# Interface changes in a minibinder against a MarR family regulator

## The starting design

The starting design is a helical, 65-residue minibinder modelled against a MarR family transcriptional regulator from Anaerofustis.

Target sequence: MNRDLYEQFSKIQWLMHRYYHKNMNRFSAVSDPHRGQGRVLKMLQLKHDISQKELSYLLDIRSQSIGELLSKLEKGGFIERTPSEEDKRVMLIHLTEKGKEAGENQFEINEIFSDLNEEEQNNLEDYLNRIIKRMEAYINYDENDKKAGRNRRHFERHFERRTRRNDREK

Starting binder sequence: MTFADIIREEFAGVDVSDDTRRRMSLILFPETLKMLESGDVRAFYAVLDLLTGLVEADRRRRAAQ

Computed backbone of the complex, before any changes:
Amino acid sequence: MNRDLYEQFSKIQWLMHRYYHKNMNRFSAVSDPHRGQGRVLKMLQLKHDISQKELSYLLDIRSQSIGELLSKLEKGGFIERTPSEEDKRVMLIHLTEKGKEAGENQFEINEIFSDLNEEEQNNLEDYLNRIIKRMEAYINYDENDKKAGRNRRHFERHFERRTRRNDREK
Amino acid sequence: MTFADIIREEFAGVDVSDDTRRRMSLILFPETLKMLESGDVRAFYAVLDLLTGLVEADRRRRAAQ
């Protein structure tokens, strides 16, 4: 068996995780997933035309706290507010260009493939799809044994150990 | 299997209040689903973070009762 491939996948997994966290720190308070400002910006990247009341509800953040977070984001130039056309008393919140850029990855993820030509990238895509399908089949079998009560613990094990064990060896 | 499928399966059985489950469902707007179905990795991790935050908030609220 080729242990180099397993080790290389493990390194890629770790580097992708580090890349995600490094780029989030680049935007400091606005990108920190444990800070309210970061969660507001993430929501606005997924949904435009959203009110303060809707943000408060969807993010489960108290109304006075969301108001403070929005004021900080607005002062920082990341968001702006405009009246709703349906009800001008309702202010809709939008990302500014600065807010959009704060959520955009300045490092183009596809650049990691730039040392591969088009044929090599097509082959890699095919190989990865085969591996993904085999892993999906393995995971679905295991989950059928524990179908009821899927929880956060299975999610964590999926990212930590189960996918890195080579159960198919020998 | 799409990123949207992965999100739905990972959070389908989570023990949260009905209100929290409704919030989690509503975050998956049509535009969000489009991003996930197109393989948008940033949207995938953003949704994961937002849903995880809702689960944690629900647990804190229930523990304080």

All structures here are predictions, and the binding outcomes are computed from them rather than measured.

Binder helix 4 lays L50 against target R39, K42 and M43. Nearby, binder Y45 rests on target Y20, and binder D49 forms a salt bridge with target K42. Binder L26 and I27 in helix 2 join F29 in the following loop around target L58, while helix 3 meets target L46. Binder R23 and R61 both pair with target D60.

Each variant is made from the running best, initially this design, and compared with it. All changes refer to binder positions.

## Helices 2 to 4

R22N+E56Q is predicted to be tolerated, with no clear gain, and is not kept. Binder position 22 in helix 2 only grazes target Y57 with either side chain, and position 56 in helix 4 has no stable partner before or after. Neither charge appears to contribute much in this pose.

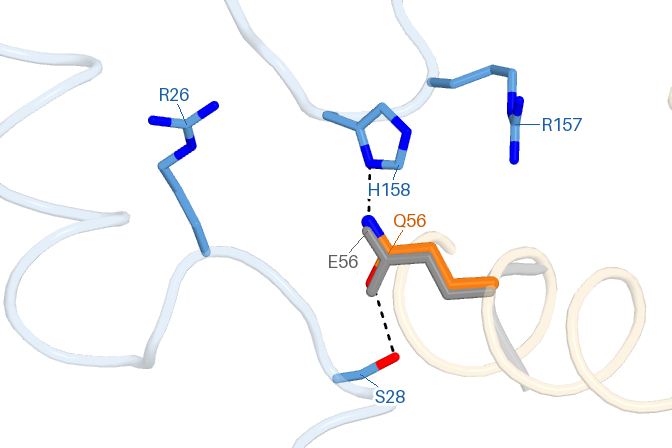
E56Q is shown near target R26, S28, R157 and H158, with the old binder laid onto the new pose, the old side chain gray, the new one orange and target residues blue. The close-ups each come from a single predicted structure, whose polar contacts are dashed; the description keeps to bonds found in a majority of the models.

L26R is inferior by the score and is set aside. In helix 2, the leucine's packing against target L58 gives way to a salt bridge with target E54, and binder E31 gains another with target K47. These ion pairs apparently do not make up for the lost nonpolar contact.

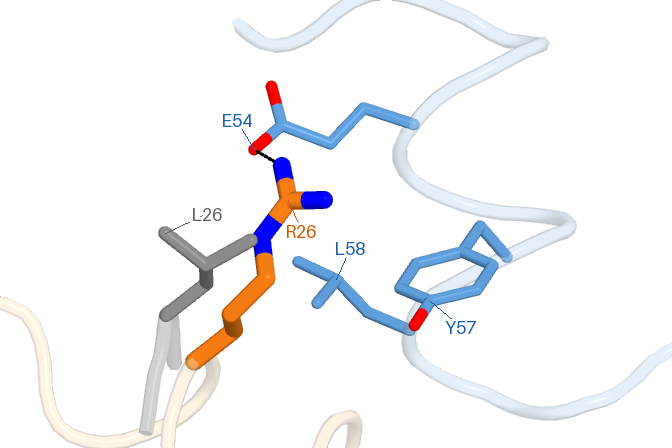
L26R is shown with target E54, Y57 and L58.

L50Q is predicted to be severely damaging and is dropped. The helix 4 leucine lies against target R39, K42 and M43, whereas the glutamine variant cannot be placed reliably on the target. Methionine and the hydrocarbon stems of arginine and lysine offer a greasy surface, where burying a polar amide is probably costly.

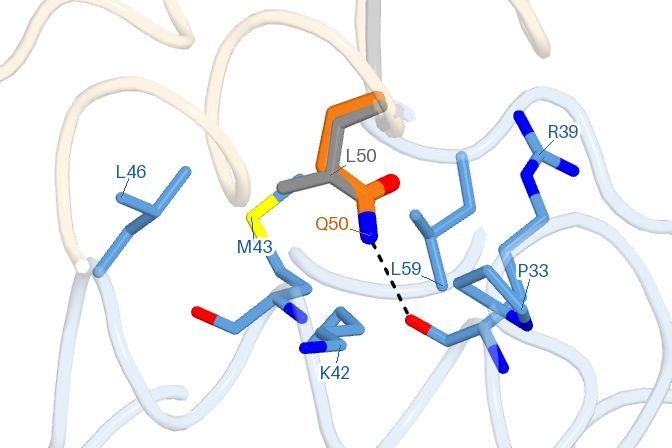
L50Q is shown among target P33, R39, K42, M43, L46 and L59.

T32Y+L54Y is far inferior by the score, so the starting design remains the running best. Binder T32 in helix 3 originally touches target L46 and hydrogen bonds to its backbone, while binder L54 in helix 4 meets target L59. The variant's placement is uncertain. Either large ring might crowd its site, but their effects cannot be separated.

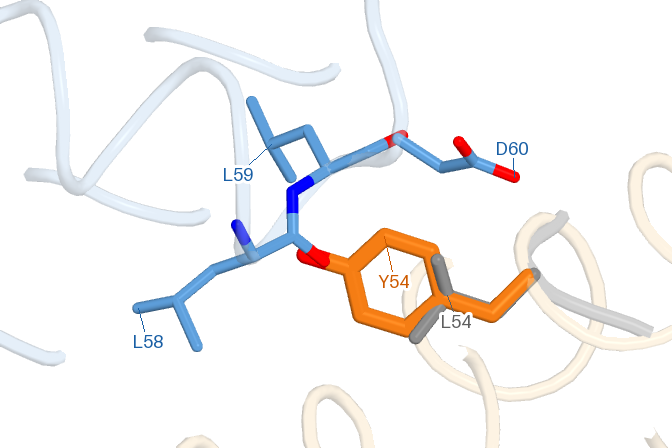
L54Y is shown beside target L58, L59 and D60, with the variant laid onto the earlier design's pose.

## Helix 1 and its adjoining loop

R8Y+G13S is predicted to be advantageous and becomes the running best. Binder R8 in helix 1 has no lasting contact, but the tyrosine lies against target N151, R152 and F155. The pose shifts, bringing binder F11 onto target F155 and binder A12 onto target N151, although binder R21 comes near the like-charged target R157. Loop position 13 has no steady partner in either form. An aromatic ring that extends the interface is the likelier explanation, though neither change is tested alone.

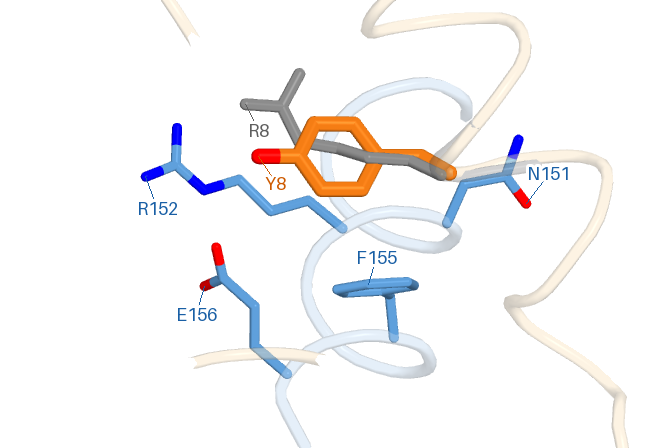
R8Y is shown with target N151, R152, F155 and E156, with the old binder laid onto the new pose.

## The helix 4 face

A46Y is superior by the score and is carried forward with R8Y+G13S. The alanine touches target K42 and L46, and its backbone hydrogen bonds to target Y20. Tyrosine instead nestles among target F27, K42, Q45 and F107, forming hydrogen bonds to target Q106 and the backbone of target G103. The site seems to have room for a ring as well as polar partners for a hydroxyl.

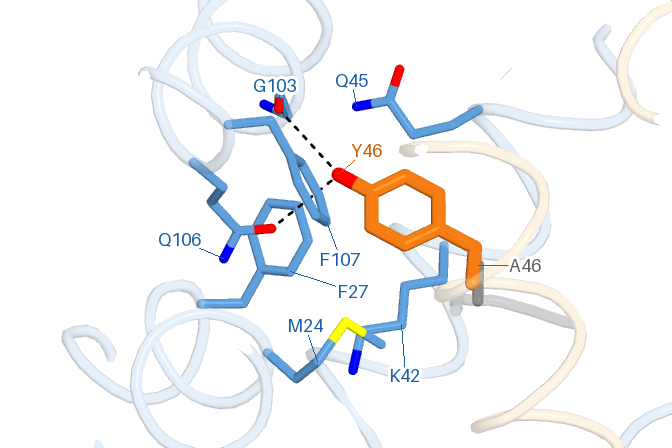
A46Y is shown among target M24, F27, K42, Q45, G103, Q106 and F107.

D5E+A57R is predicted to be damaging and is not retained. Lengthening binder D5 in helix 1 removes its hydrogen bond and packing with target Y141. At position 57, a glancing contact with target D60 becomes a salt bridge, packing and a backbone hydrogen bond, but the arginine also approaches positively charged target R39. Binder M1, Y8 and E9 lose contacts too. Either a loosened N-terminal segment or charge repulsion could be responsible.

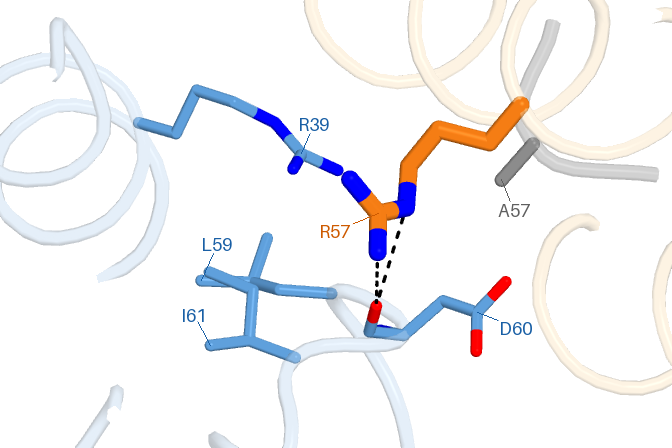
A57R is shown with target R39, L59, D60 and I61.

With G53Y, the design is about level by the score, and the running best stands. The tyrosine leans on target R39, which glycine hardly reaches. Meanwhile, binder D49 loses its salt bridges to target R35 and R39, and binder D5 loses its packing with target Y141. Gains and losses may roughly cancel.

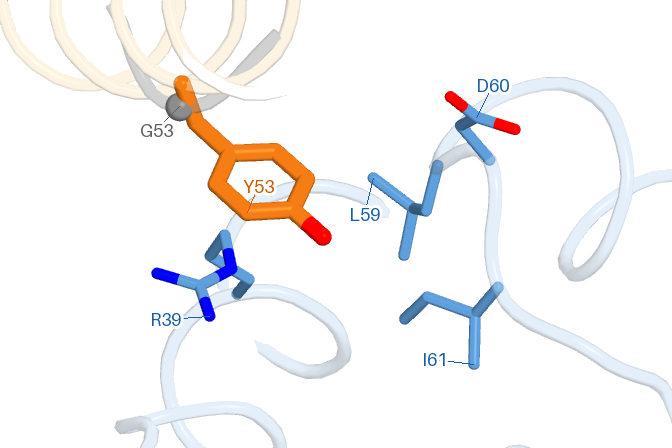
G53Y is shown beside target R39, L59, D60 and I61.

E56R is inferior by the score and is discarded. In the running best, binder E56 forms a salt bridge with target R39, while arginine finds no stable partner. A positive charge probably suits this basic neighbourhood poorly. The earlier tolerance of E56Q is consistent with this, since that change was made before the salt bridge appeared. The D5 and D49 contacts lost with G53Y are lost here too, so those losses alone are unlikely to explain the decline.

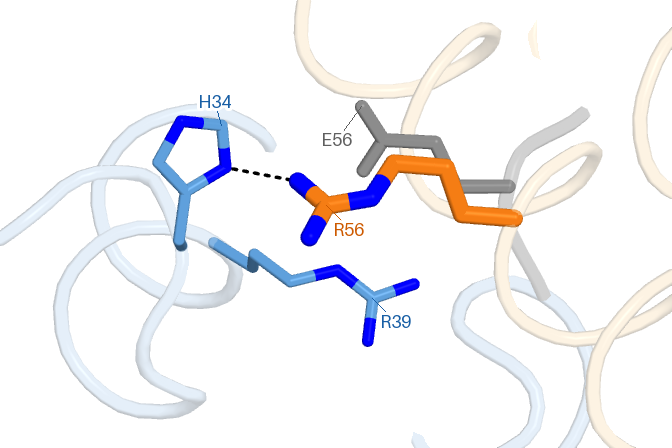
E56R is shown with target H34 and R39.

I27M+Y45F is predicted to be damaging and is left behind. Methionine preserves the isoleucine's contacts from helix 2 to target M43 and L58. Phenylalanine keeps the tyrosine's contacts with target Y20 and F107 but loses target M24. The pose shifts, and binder D5, Y8 and E9 shed contacts while binder E31 gains one with target K47. The missing hydroxyl or the more flexible methionine might alter the fit, but the pair does not reveal which.

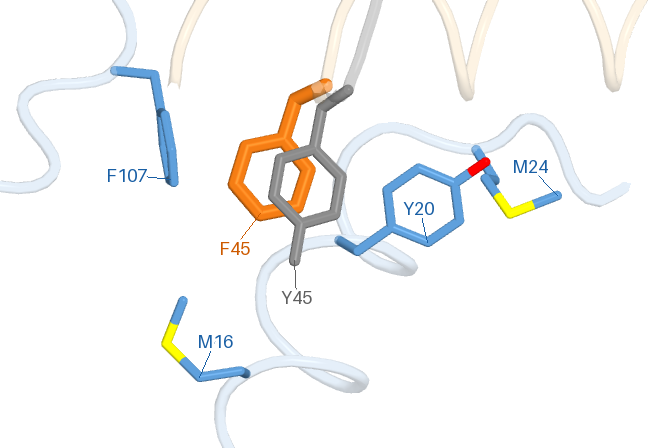
Y45F is shown among target M16, Y20, M24 and F107.

## The N-terminal segment and the loop after helix 2

By the score, Y8V+F11H is far inferior, and both original residues stay. Valine still reaches target F155 but gives up the tyrosine's contacts with target N151 and R152. Histidine loses the phenylalanine's contact with target F155. The binder shifts, and its M1 and D5 leave target Y141. Together, the smaller and the more polar replacement probably weaken the aromatic surface that positions helix 1.

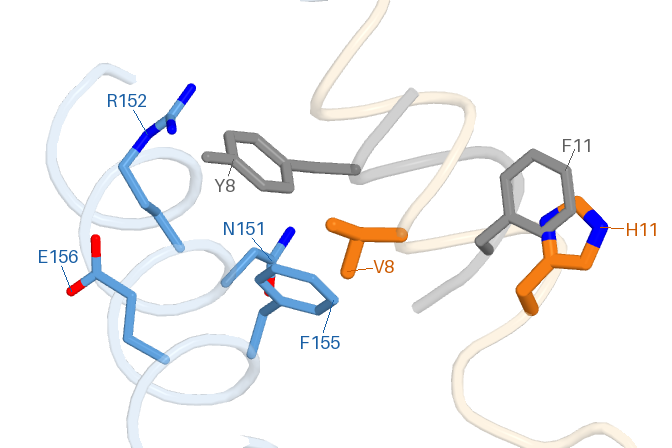
Y8V+F11H is shown with target N151, R152, F155 and E156.

F29S is predicted to be tolerated but does not replace the running best. Serine loses all of the loop phenylalanine's packing against target M43, K47 and L58. Binder D5, Y8 and E9 also lose contacts, while binder E37 gains a salt bridge to target R152. The contacts do not readily explain why so much loss costs so little.

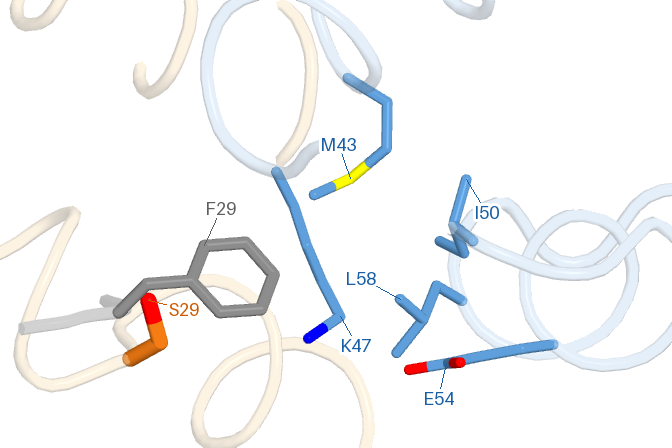
F29S is shown among target M43, K47, I50, E54 and L58.

M1R is predicted to be strongly damaging and is rejected. The binder's terminal methionine rests against target E136 and Y141, with a hydrogen bond from its backbone to that glutamate. Arginine holds no steady contact, despite the opposite charge on offer. Binder D5 also parts from target Y141, and binder E9 from target K147, suggesting that methionine's nonpolar packing helps secure the whole segment.

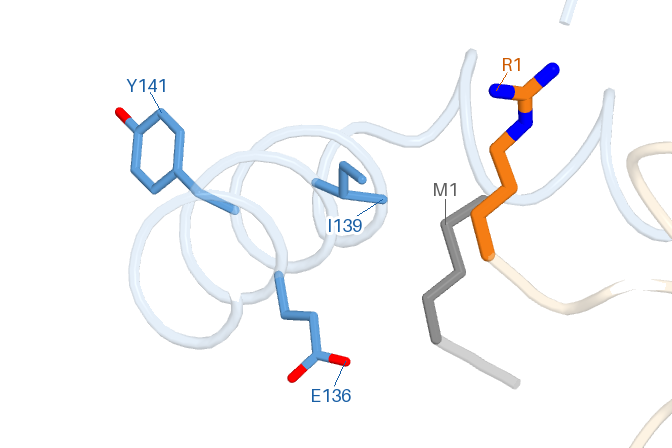
M1R is shown with target E136, I139 and Y141.

## Aromatic and aliphatic contacts across the interface

M35E+Y45E is far inferior by the score and is not adopted. Binder M35 in helix 3 only brushes target Q45 and L46, whereas binder Y45 lies against target Y20, M24 and F107. With both glutamates, no dependable pose emerges. Placing a charge on the hydrophobic patch is a plausible cause, though position 35 may contribute.

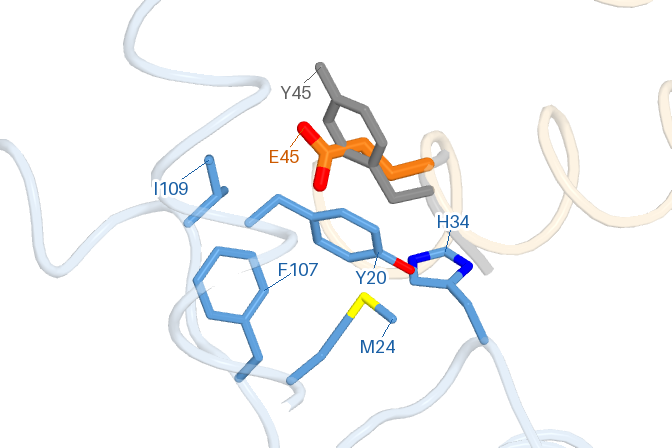
Y45E is shown with target Y20, M24, H34, F107 and I109.

L50A is predicted to be damaging, so leucine stays. Of the leucine's partners, target R39, K42 and M43, alanine retains only a faint contact with M43. Binder T32 leaves target L46, and binder D49 loses its salt bridges to target R35 and R39. Taken with L50Q, this suggests that the site needs both bulk and nonpolar character.

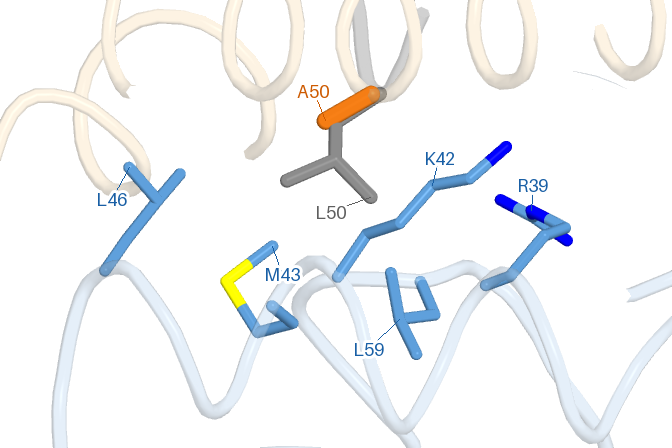
L50A is shown among target R39, K42, M43, L46 and L59.

Y45N proves far inferior by the score and is dropped. Asparagine abandons the tyrosine's patch on target Y20, M24 and F107 and only skims target H34 and E108. The pose shifts, detaching binder M1 from target E136 and Y141. This single change isolates position 45, where a small polar side chain apparently cannot replace the ring's broad packing surface.

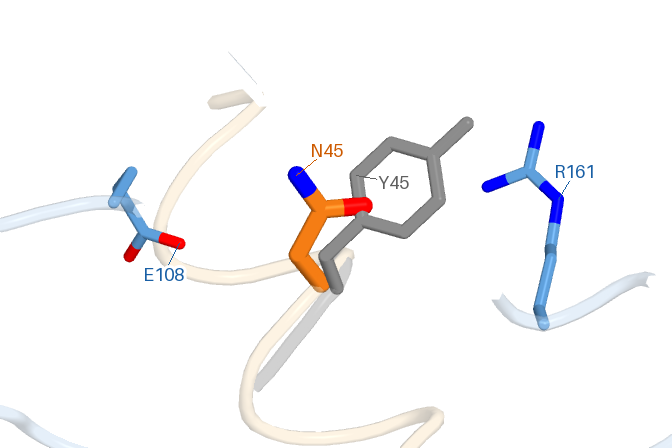
Y45N is shown near target E108 and R161, with the old binder laid onto the new pose.

F11Y is predicted to be damaging and is not kept. The helix 1 phenylalanine sits against target F155, which tyrosine scarcely reaches. New contacts arise at binder D18, R21 and E37, but binder M1 leaves target E136 and binder D5 loses its hydrogen bond to target Y141. The added hydroxyl may fit poorly at a nonpolar contact, in keeping with the contact lost by histidine here.

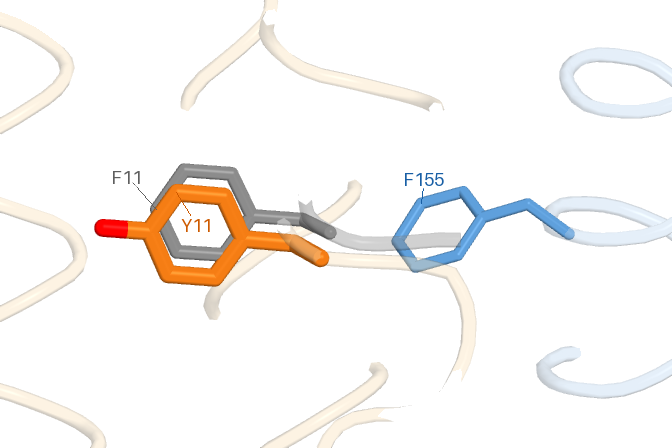
F11Y is shown beside target F155.

F29Y+L54M is inferior by the score, leaving the running best unchanged. The loop tyrosine retains contact with target M43, K47 and L58 and adds packing and a hydrogen bond with target E54. In helix 4, methionine trades the leucine's packing against target L59 for a light touch on target L58. Binder D19 and E31 gain contacts, while binder M1 and D5 leave target Y141. Lost packing may outweigh the new hydrogen bonds, but neither change can be blamed alone.

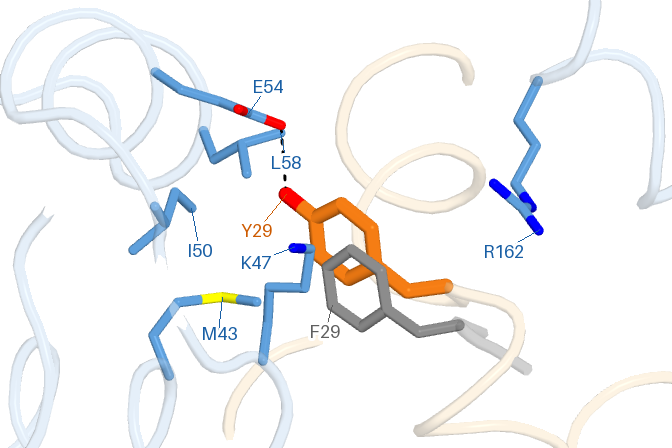
F29Y is shown with target M43, K47, I50, E54, L58 and R162.

## The complete interface

The overall best design carries R8Y+G13S+A46Y. It is far superior to the start by the score, and its interface is predicted with confidence.

Final binder sequence: MTFADIIYEEFASVDVSDDTRRRMSLILFPETLKMLESGDVRAFYYVLDLLTGLVEADRRRRAAQ

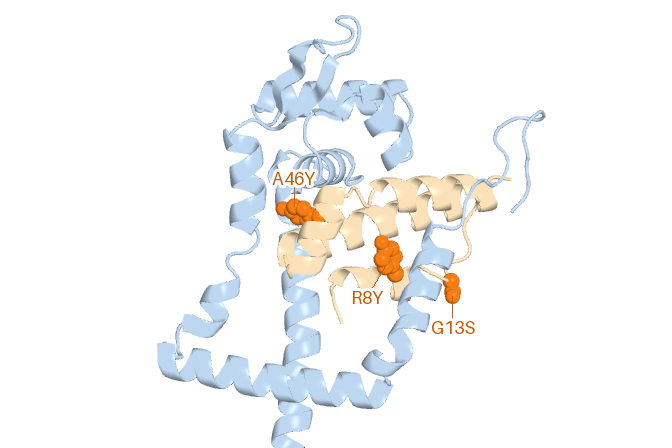
The whole final complex is shown with the target pale blue, the binder pale orange and the side chains of R8Y+G13S+A46Y as orange spheres.

The predictions favor a helix 4 with substantial nonpolar side chains: leucine at binder position 50 against target R39, K42 and M43, tyrosine at 45 against target Y20, M24 and F107, and tyrosine at 46, combining packing with hydrogen bonds to target G103 and Q106. Beside these, acidic binder D49 and E56 complement the basic patch of target R35, R39 and K42. In helix 2, leucine is preferred to arginine at position 26, facing target L58.

They also favor an engaged N-terminal segment, with binder M1 against target E136 and Y141, and binder Y8 and F11 presenting rings to target F155. The evidence for Y8 comes only from paired changes. Binder positions 29 and 53 appear more permissive, accepting serine and tyrosine respectively.

The predictions argue against shrinking binder positions 45 and 50 or giving them strongly polar side chains, adding a hydroxyl at 11, and placing arginine at 1, 26 or 56. On this target, they generally favor adding well-fitted packing over trading existing packing for salt bridges or hydrogen bonds.